# Nanobody substitutions against BolA

The target is the cell division protein BolA from Pseudomonadota.

Target sequence: MDVAQVKQEIEMQLVGTQVFPSGEGCNFAVTVVGDVFADLTPVKKQQLVYGCLSQHIADGTIHALTIKAYTPQQWEKINA

Starting nanobody, numbered sequentially along the chain: QVQLVESGGGLVQAGGSLRLSCAASGFTSSIRFPRWYRQAPGKEREWVAAIDAYYGTEYYADSVKGRFTISRDNAKNTVYLQMNSLKPEDTAVYYCNVVSLNEGGSLEDYWGQGTQVTVSA

This is the structural model for those sequences.
Amino acid sequence: MDVAQVKQEIEMQLVGTQVFPSGEGCNFAVTVVGDVFADLTPVKKQQLVYGCLSQHIADGTIHALTIKAYTPQQWEKINA
Amino acid sequence: QVQLVESGGGLVQAGGSLRLSCAASGFTSSIRFPRWYRQAPGKEREWVAAIDAYYGTEYYADSVKGRFTISRDNAKNTVYLQMNSLKPEDTAVYYCNVVSLNEGGSLEDYWGQGTQVTVSA
Repeated sequence: MDVAQVKQEIEMQLVGTQVFPSGEGCNFAVTVVGDVFADLTPVKKQQLVYGCLSQHIADGTIHALTIKAYTPQQWEKINA
Repeated sequence: QVQLVESGGGLVQAGGSLRLSCAASGFTSSIRFPRWYRQAPGKEREWVAAIDAYYGTEYYADSVKGRFTISRDNAKNTVYLQMNSLKPEDTAVYYCNVVSLNEGGSLEDYWGQGTQVTVSA
């Protein structure tokens, strides 16, 4: 499994998000930006993204996944 | 001190059953995806089962579906693997694995010492 597949699986399931993936082997990190995260706690944002990849995390294809999830507004403030 | 301790392994005849336990201690955060792996002599370690501790969804390798059941007891912070209809090819050292998310968003990877399961013909 590569970073392009991780990005695609998240974006297909969380329509309207943009995913910036990184990683090597079975250890990945993603930054996910989208309106779907509005009004969610940090834990709920992470759970939403984990849900996109549950099978791969469970079977160890993705051994470790680090998640940063933002609304577009939050993302803009980081880049300001 | 963070620890994972497997138990319940042993020698059993084909067709028999065993129940493995993985007791977790010293964790300060929730355990999300406890997993079982096994390694037979001369083979690569292979994934066996996992449970999503948040949603309760169970996952199994094709080779064990219908024979093994993963479960957990949150009060005891323990994960179980019920192994039924055991076959000689199930002979291996069984390991539990936990990846824990700390408050800083970093993942920490833990492995137990393993418990031997031997299935005689």

Every structure and every effect on binding described here is a computed prediction, not a measurement.

## Y59D

Y59D ranks far worse than the starting design, which remains the baseline. The binder's Tyr59, in CDR2, lies against the target's helical residues Ser54, Gln55 and Ala58. With aspartate, the complex cannot be modelled reliably, perhaps because a short, charged side chain cannot cover this surface as the ring does.

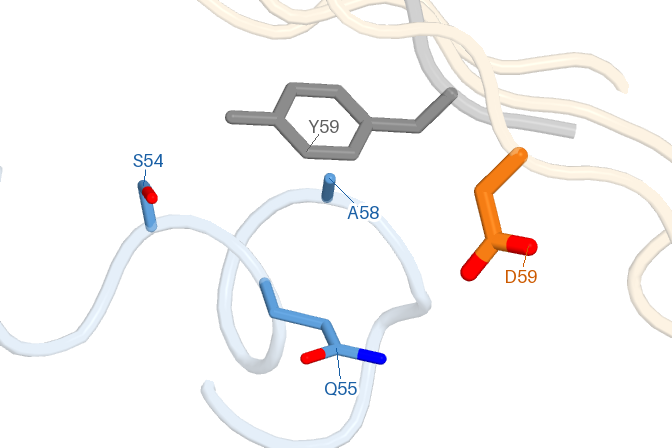
Y59D beside target Ser54, Gln55 and Ala58, with the old side chain gray, the new one orange and target residues blue. The close-ups each come from a single predicted structure, whose polar contacts are dashed; the description keeps to bonds found in a majority of the models.

## V99L

V99L is predicted to impair binding severely. The binder's Val99, in CDR3, rests against target His63, whereas the leucine variant has no dependable placement. The longer side chain may not fit here.

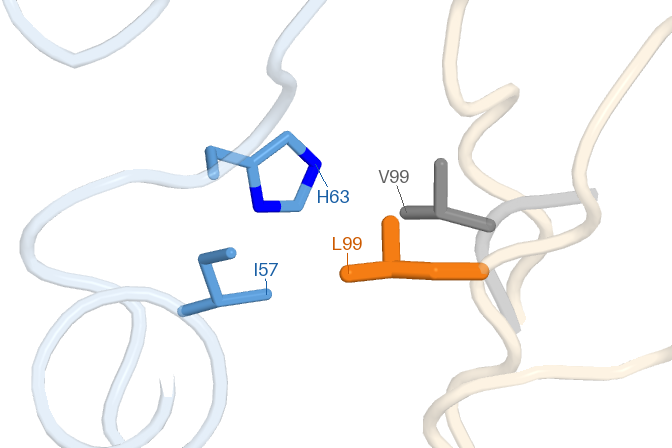
V99L laid onto the earlier pose, near target Ile57 and His63.

## R35K + V99A

The predicted effect of R35K + V99A is negative. In CDR1, the binder's Arg35 hydrogen-bonds to the target backbone at Ile57, Ala58, Ile62 and His63, and to the His63 side chain. Lysine keeps the charge but has fewer donors, while alanine offers His63 less surface than valine. The new pose is uncertain, and either substitution could be responsible.

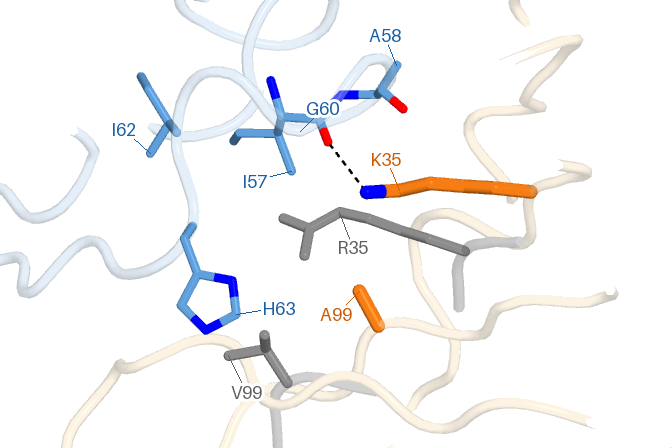
R35K + V99A with target Ile57, Ala58, Gly60, Ile62 and His63.

## D52N

D52N ranks far below the baseline and yields no trustworthy pose. The binder's Asp52, in CDR2, has no consistent contact with the target at this stage, so the contacts do not explain the loss.

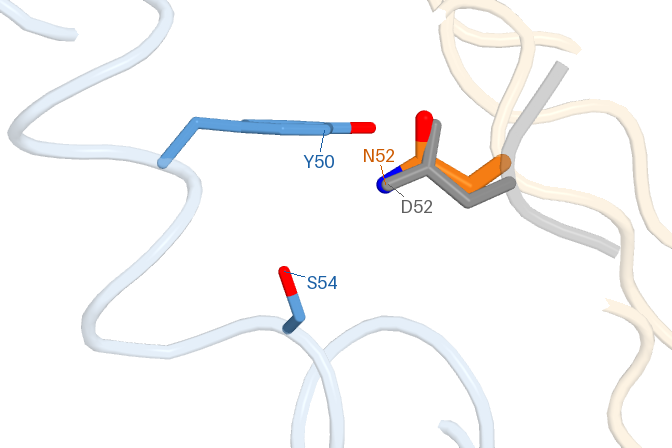
D52N near target Tyr50 and Ser54.

## L107D + D109F

L107D + D109F is predicted to bind much worse. In the binder's CDR3, Leu107 packs against target Ala64 and Leu65, while Asp109 touches and hydrogen-bonds to target His63. The pair puts charge on a nonpolar patch and removes a polar partner, and either could explain why no clear pose emerges.

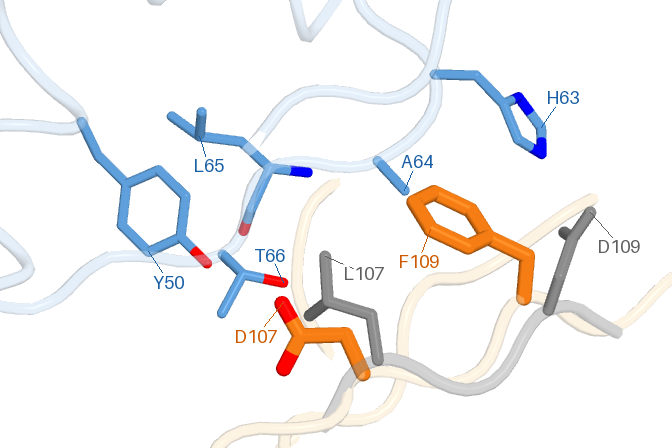
L107D + D109F laid onto the earlier pose, with target Tyr50, His63, Ala64, Leu65 and Thr66.

## Y55R + D109N

Y55R + D109N ranks worse. The binder's Tyr55, in CDR2, only grazes target Gln47, and asparagine at binder position 109 removes the negative charge beside target His63. With the variant's placement unresolved, the two effects cannot be separated.

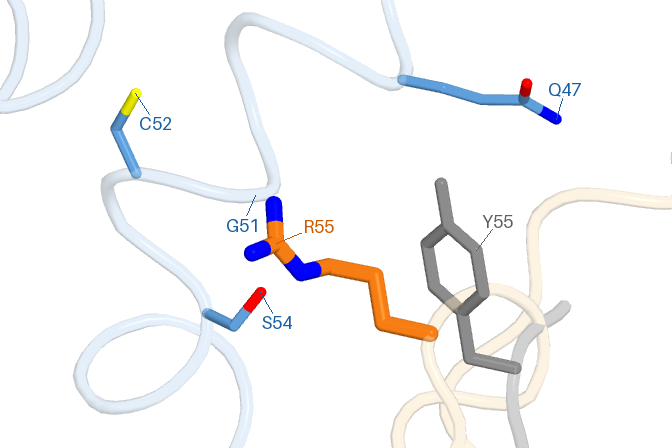
Y55R near target Gln47, Gly51, Cys52 and Ser54.

## N97T

N97T is predicted to impair binding. The binder's Asn97, at the start of CDR3, makes only marginal contact with target His63, and threonine gives no reliable complex. So faint a contact offers little explanation.

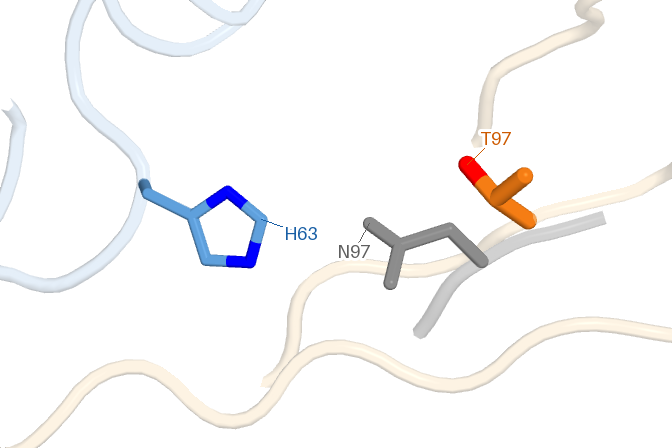
N97T near target His63.

## Y59L

Y59L also ranks worse, though less drastically than Y59D. Leucine could supply some of the nonpolar surface that the binder's tyrosine presents to target Ser54, Gln55 and Ala58, yet the pose is again uncertain. Together, these variants suggest a preference for the broad ring.

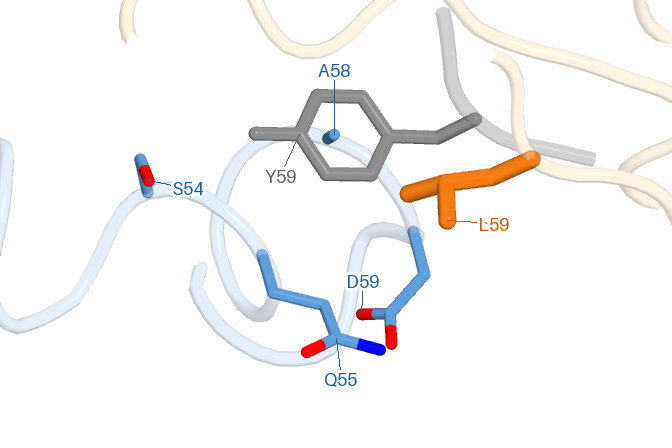
Y59L beside target Ser54, Gln55, Ala58 and Asp59.

## F33M

F33M is predicted to improve binding and becomes the baseline. The binder's Phe33, in CDR1, packs against target Ser54, Ile57 and Ala58. Methionine keeps these partners and also reaches target Tyr50, plausibly because a flexible chain follows the helix better than a rigid ring.

The nanobody shifts, bringing its Ile31 against target Val43, Gln46 and Gln47. In exchange, its Arg32 stops packing on target Tyr50, and its Arg35 loses the backbone hydrogen bonds to target Ile62 and His63.

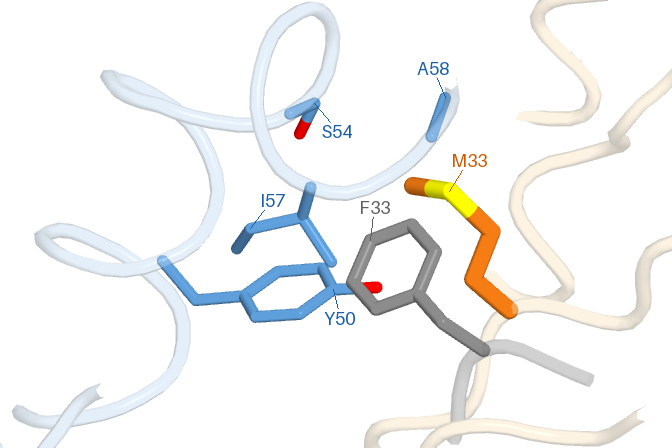
F33M with target Tyr50, Ser54, Ile57 and Ala58.

## N102D + S106I

N102D + S106I ranks worse than the new baseline. In CDR3, binder residue 102 merely brushes target Gln46 in either form, while Ile106 replaces serine's hydrogen bond to target Thr66 with packing. The binder's CDR2 gains contacts with target Gln47 and Tyr50, but its Val99 leaves target Ile57. The added charge or the lost hydrogen bond may outweigh the gains.

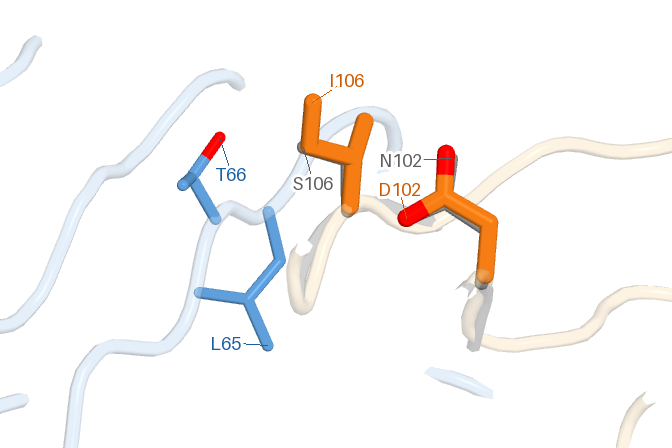
S106I + N102D, with target Leu65 and Thr66.

## G105L

For G105L, the predicted effect is strongly negative. The binder's Gly105, in CDR3, makes a backbone-to-backbone hydrogen bond with Ile67 in a target strand. Leucine leaves no credible pose, suggesting that this pairing needs glycine's small size or flexibility.

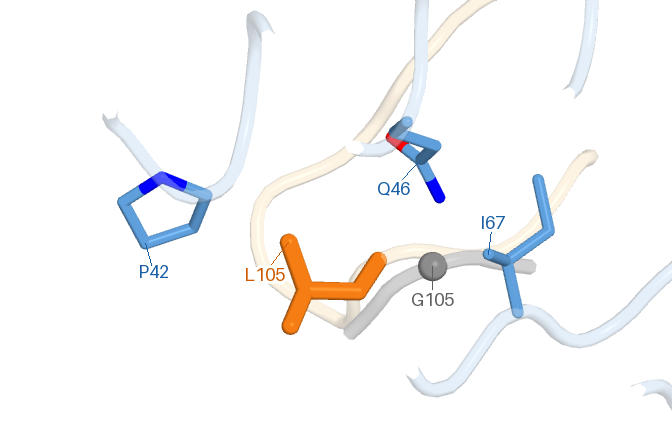
G105L near target Pro42, Gln46 and Ile67.

## E103R

E103R ranks about level with the baseline and is not kept. The binder's Glu103, in CDR3, hardly contacts target Gln46, while Arg103 hydrogen-bonds to it through its own backbone. That bond does not use the side chain, which may be why reversing the charge matters so little.

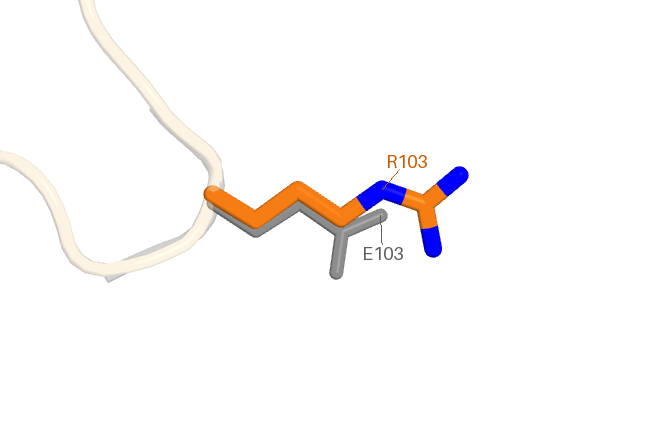
E103R, with no target residue close enough to be drawn.

## R35V

R35V is predicted to bind far worse. The binder's Arg35 now hydrogen-bonds to the backbone of target Ile57 and packs against Ala58. Valine has neither the reach nor the side-chain donors for this, a likely reason why the complex is no longer well defined.

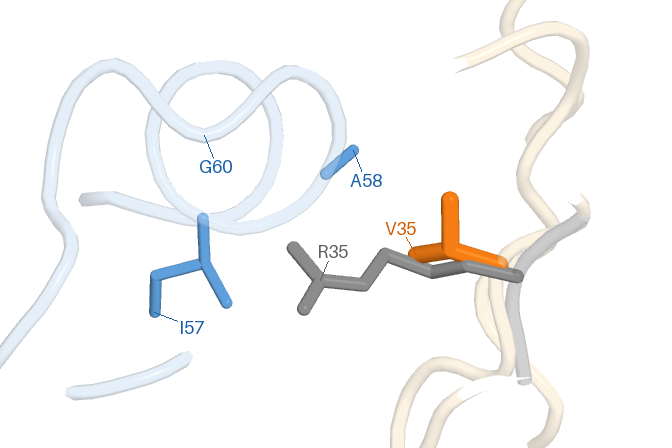
R35V laid onto the earlier pose, near target Ile57, Ala58 and Gly60.

## S30W

S30W ranks worse. In the binder's CDR1, Ser30 skims target Val43 and Gln47, whereas tryptophan packs against Gln47 and the nanobody moves. Binder Arg35 regains its bonds to the backbone of target Ile62 and His63, and binder Val99 returns to His63. However, binder Ile31 loses target Val43, Gln46 and Gln47, so the bulky ring appears to undo much of the shift that came with F33M.

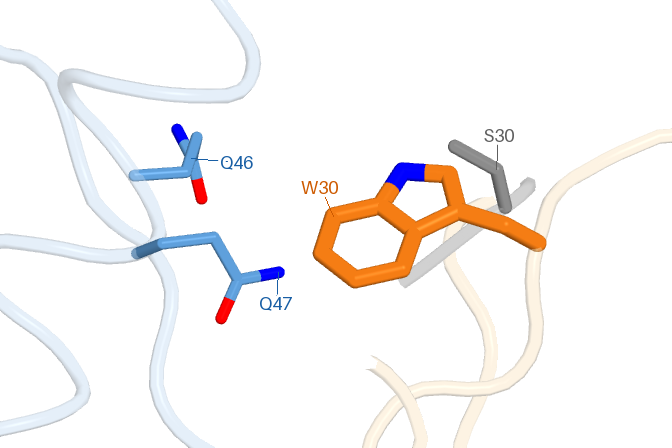
S30W near target Gln46 and Gln47, with the old binder laid onto the new pose.

## L101F + L107R

L101F + L107R is predicted to impair binding sharply. In CDR3, the binder's Leu101 packs against target Gln46 and Ile67. Its Leu107 touches target Tyr50, Ile57 and Leu65 and pairs with the Leu65 backbone. No convincing pose remains, which could reflect crowding by the ring, charge in a hydrophobic site, or both.

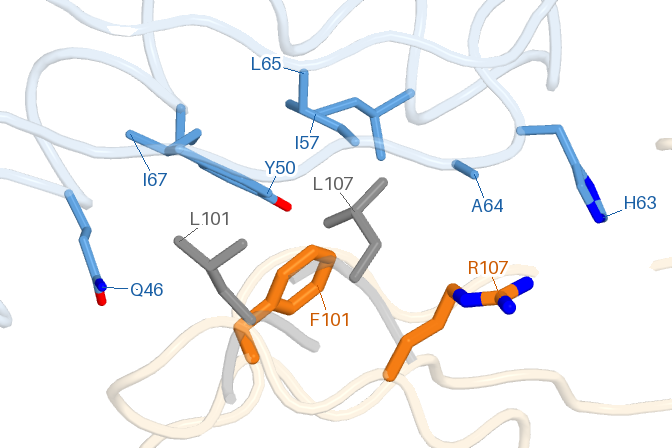
L101F + L107R laid onto the earlier pose, with target residues including Gln46, Tyr50, Ile57, Leu65 and Ile67.

## Y54V

Y54V ranks better and is carried forward. The binder's Tyr54, in CDR2, packs against target Gln47, and valine touches both Gln47 and Tyr50. Binder Asp52 now packs on and hydrogen-bonds to target Tyr50, and binder Tyr59 hydrogen-bonds to target Ser54, although binder Ile31 loses target Gln46. The smaller side chain seems to let CDR2 settle closer to the helix.

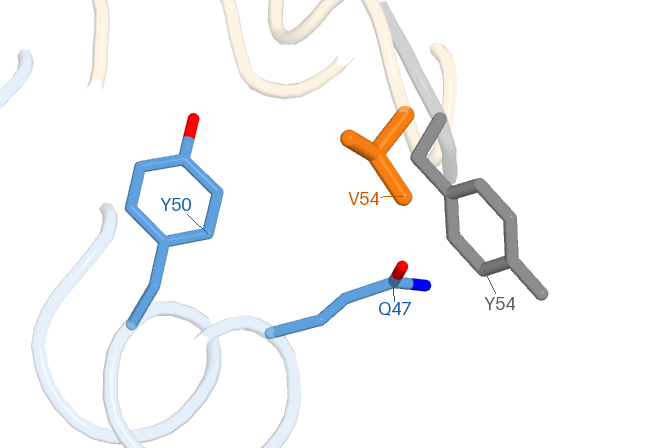
Y54V with target Gln47 and Tyr50.

## R32V + E103R

R32V + E103R is predicted to bind better, and both substitutions join the baseline. The binder's Arg32 scarcely reaches target Tyr50, but Val32 packs against it and hydrogen-bonds to it through the binder backbone. Arg103 again makes its backbone bond to target Gln46. Meanwhile, binder Ile31 loses target Gln47 and Tyr50, and binder Leu101 loses target Ile67. Because E103R alone was neutral on an earlier baseline, the compact valine is the likelier source of the gain.

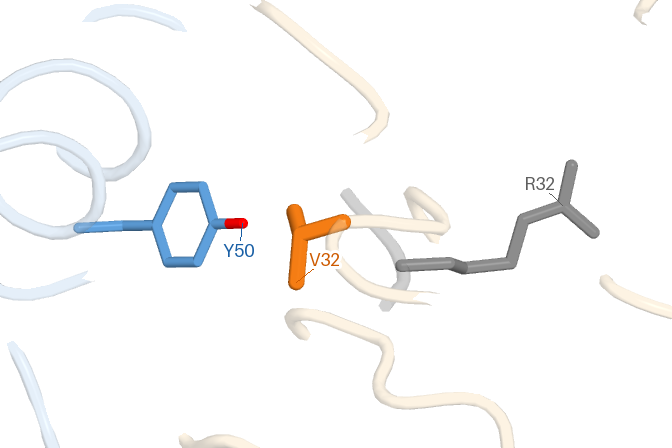
R32V beside target Tyr50.

## A53L + S106I

The predicted effect of A53L + S106I is roughly neutral, so the baseline stays. Binder position 53, in CDR2, has no lasting target contact with either side chain. Ile106 again trades the hydrogen bond to target Thr66 for packing, and binder Val99 gains contact with target Ile57. The serine's bond therefore appears dispensable in this setting.

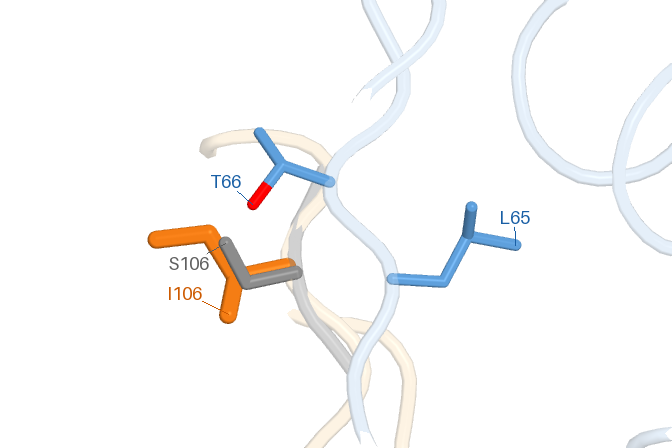
S106I beside target Leu65 and Thr66.

## A53L + L107I

A53L + L107I ranks about the same as the baseline and is not adopted. The binder's Leu53 again stays clear of the target. Its Ile107 preserves leucine's packing on target Ile57 and Leu65 and the backbone bond to Leu65, and adds target Ala64. Binder Val99 also touches target Ile57. Similar hydrophobic side chains appear interchangeable at position 107.

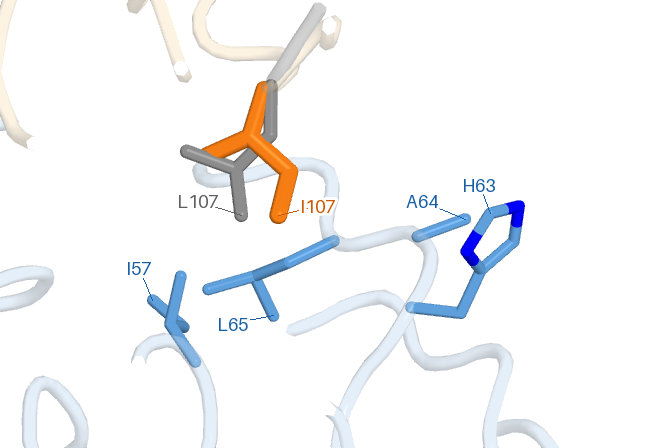
L107I with target Ile57, His63, Ala64 and Leu65.

## What BolA wants from a binder

The best design carries R32V + F33M + Y54V + E103R. It ranks far better than the starting nanobody, and its interface is modelled with confidence.

Final sequence: QVQLVESGGGLVQAGGSLRLSCAASGFTSSIVMPRWYRQAPGKEREWVAAIDAVYGTEYYADSVKGRFTISRDNAKNTVYLQMNSLKPEDTAVYYCNVVSLNRGGSLEDYWGQGTQVTVSA

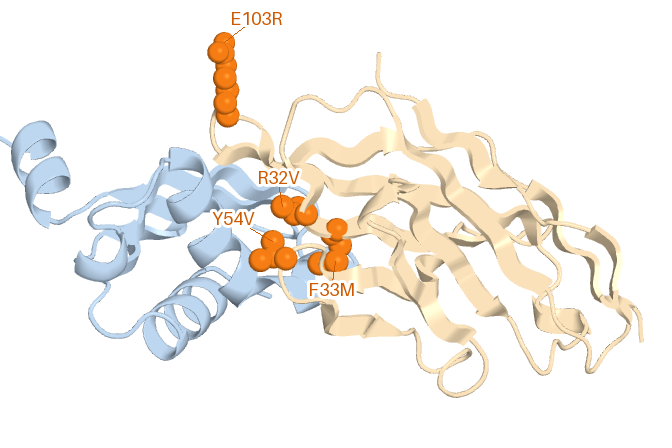
The final complex, with the target pale blue, the binder pale orange and the changed side chains as orange spheres.

Along the target's helical surface from Gln46 to Asp59, the predictions favor compact or flexible nonpolar side chains around Tyr50: valine at binder position 32 and methionine at 33. Valine is also preferred at binder position 54, although its own contacts are not prominent in the final model. The binder's Asp52 and Tyr59 supply hydrogen bonds to target Tyr50 and Ser54, and its long Arg35 reaches the backbone of target Ile57. Binder Trp47 and Ala50, never varied, pack against target Ala58.

At the target's strand from Leu65 to Ile67, the predictions favor backbone pairing with CDR3, with glycine at binder position 105 and leucine or isoleucine at 107. The binder's Leu101 packs on target Gln46 and Gln47, while its positions 53, 103 and 106 appear more tolerant.

The models disfavor bulk at binder positions 30, 99 and 105, shorter replacements for Arg35 or Tyr59, and even the conservative changes tried at Asp52 and Asn97. Charge at position 107 also looks unfavorable, though it was tested only alongside other substitutions.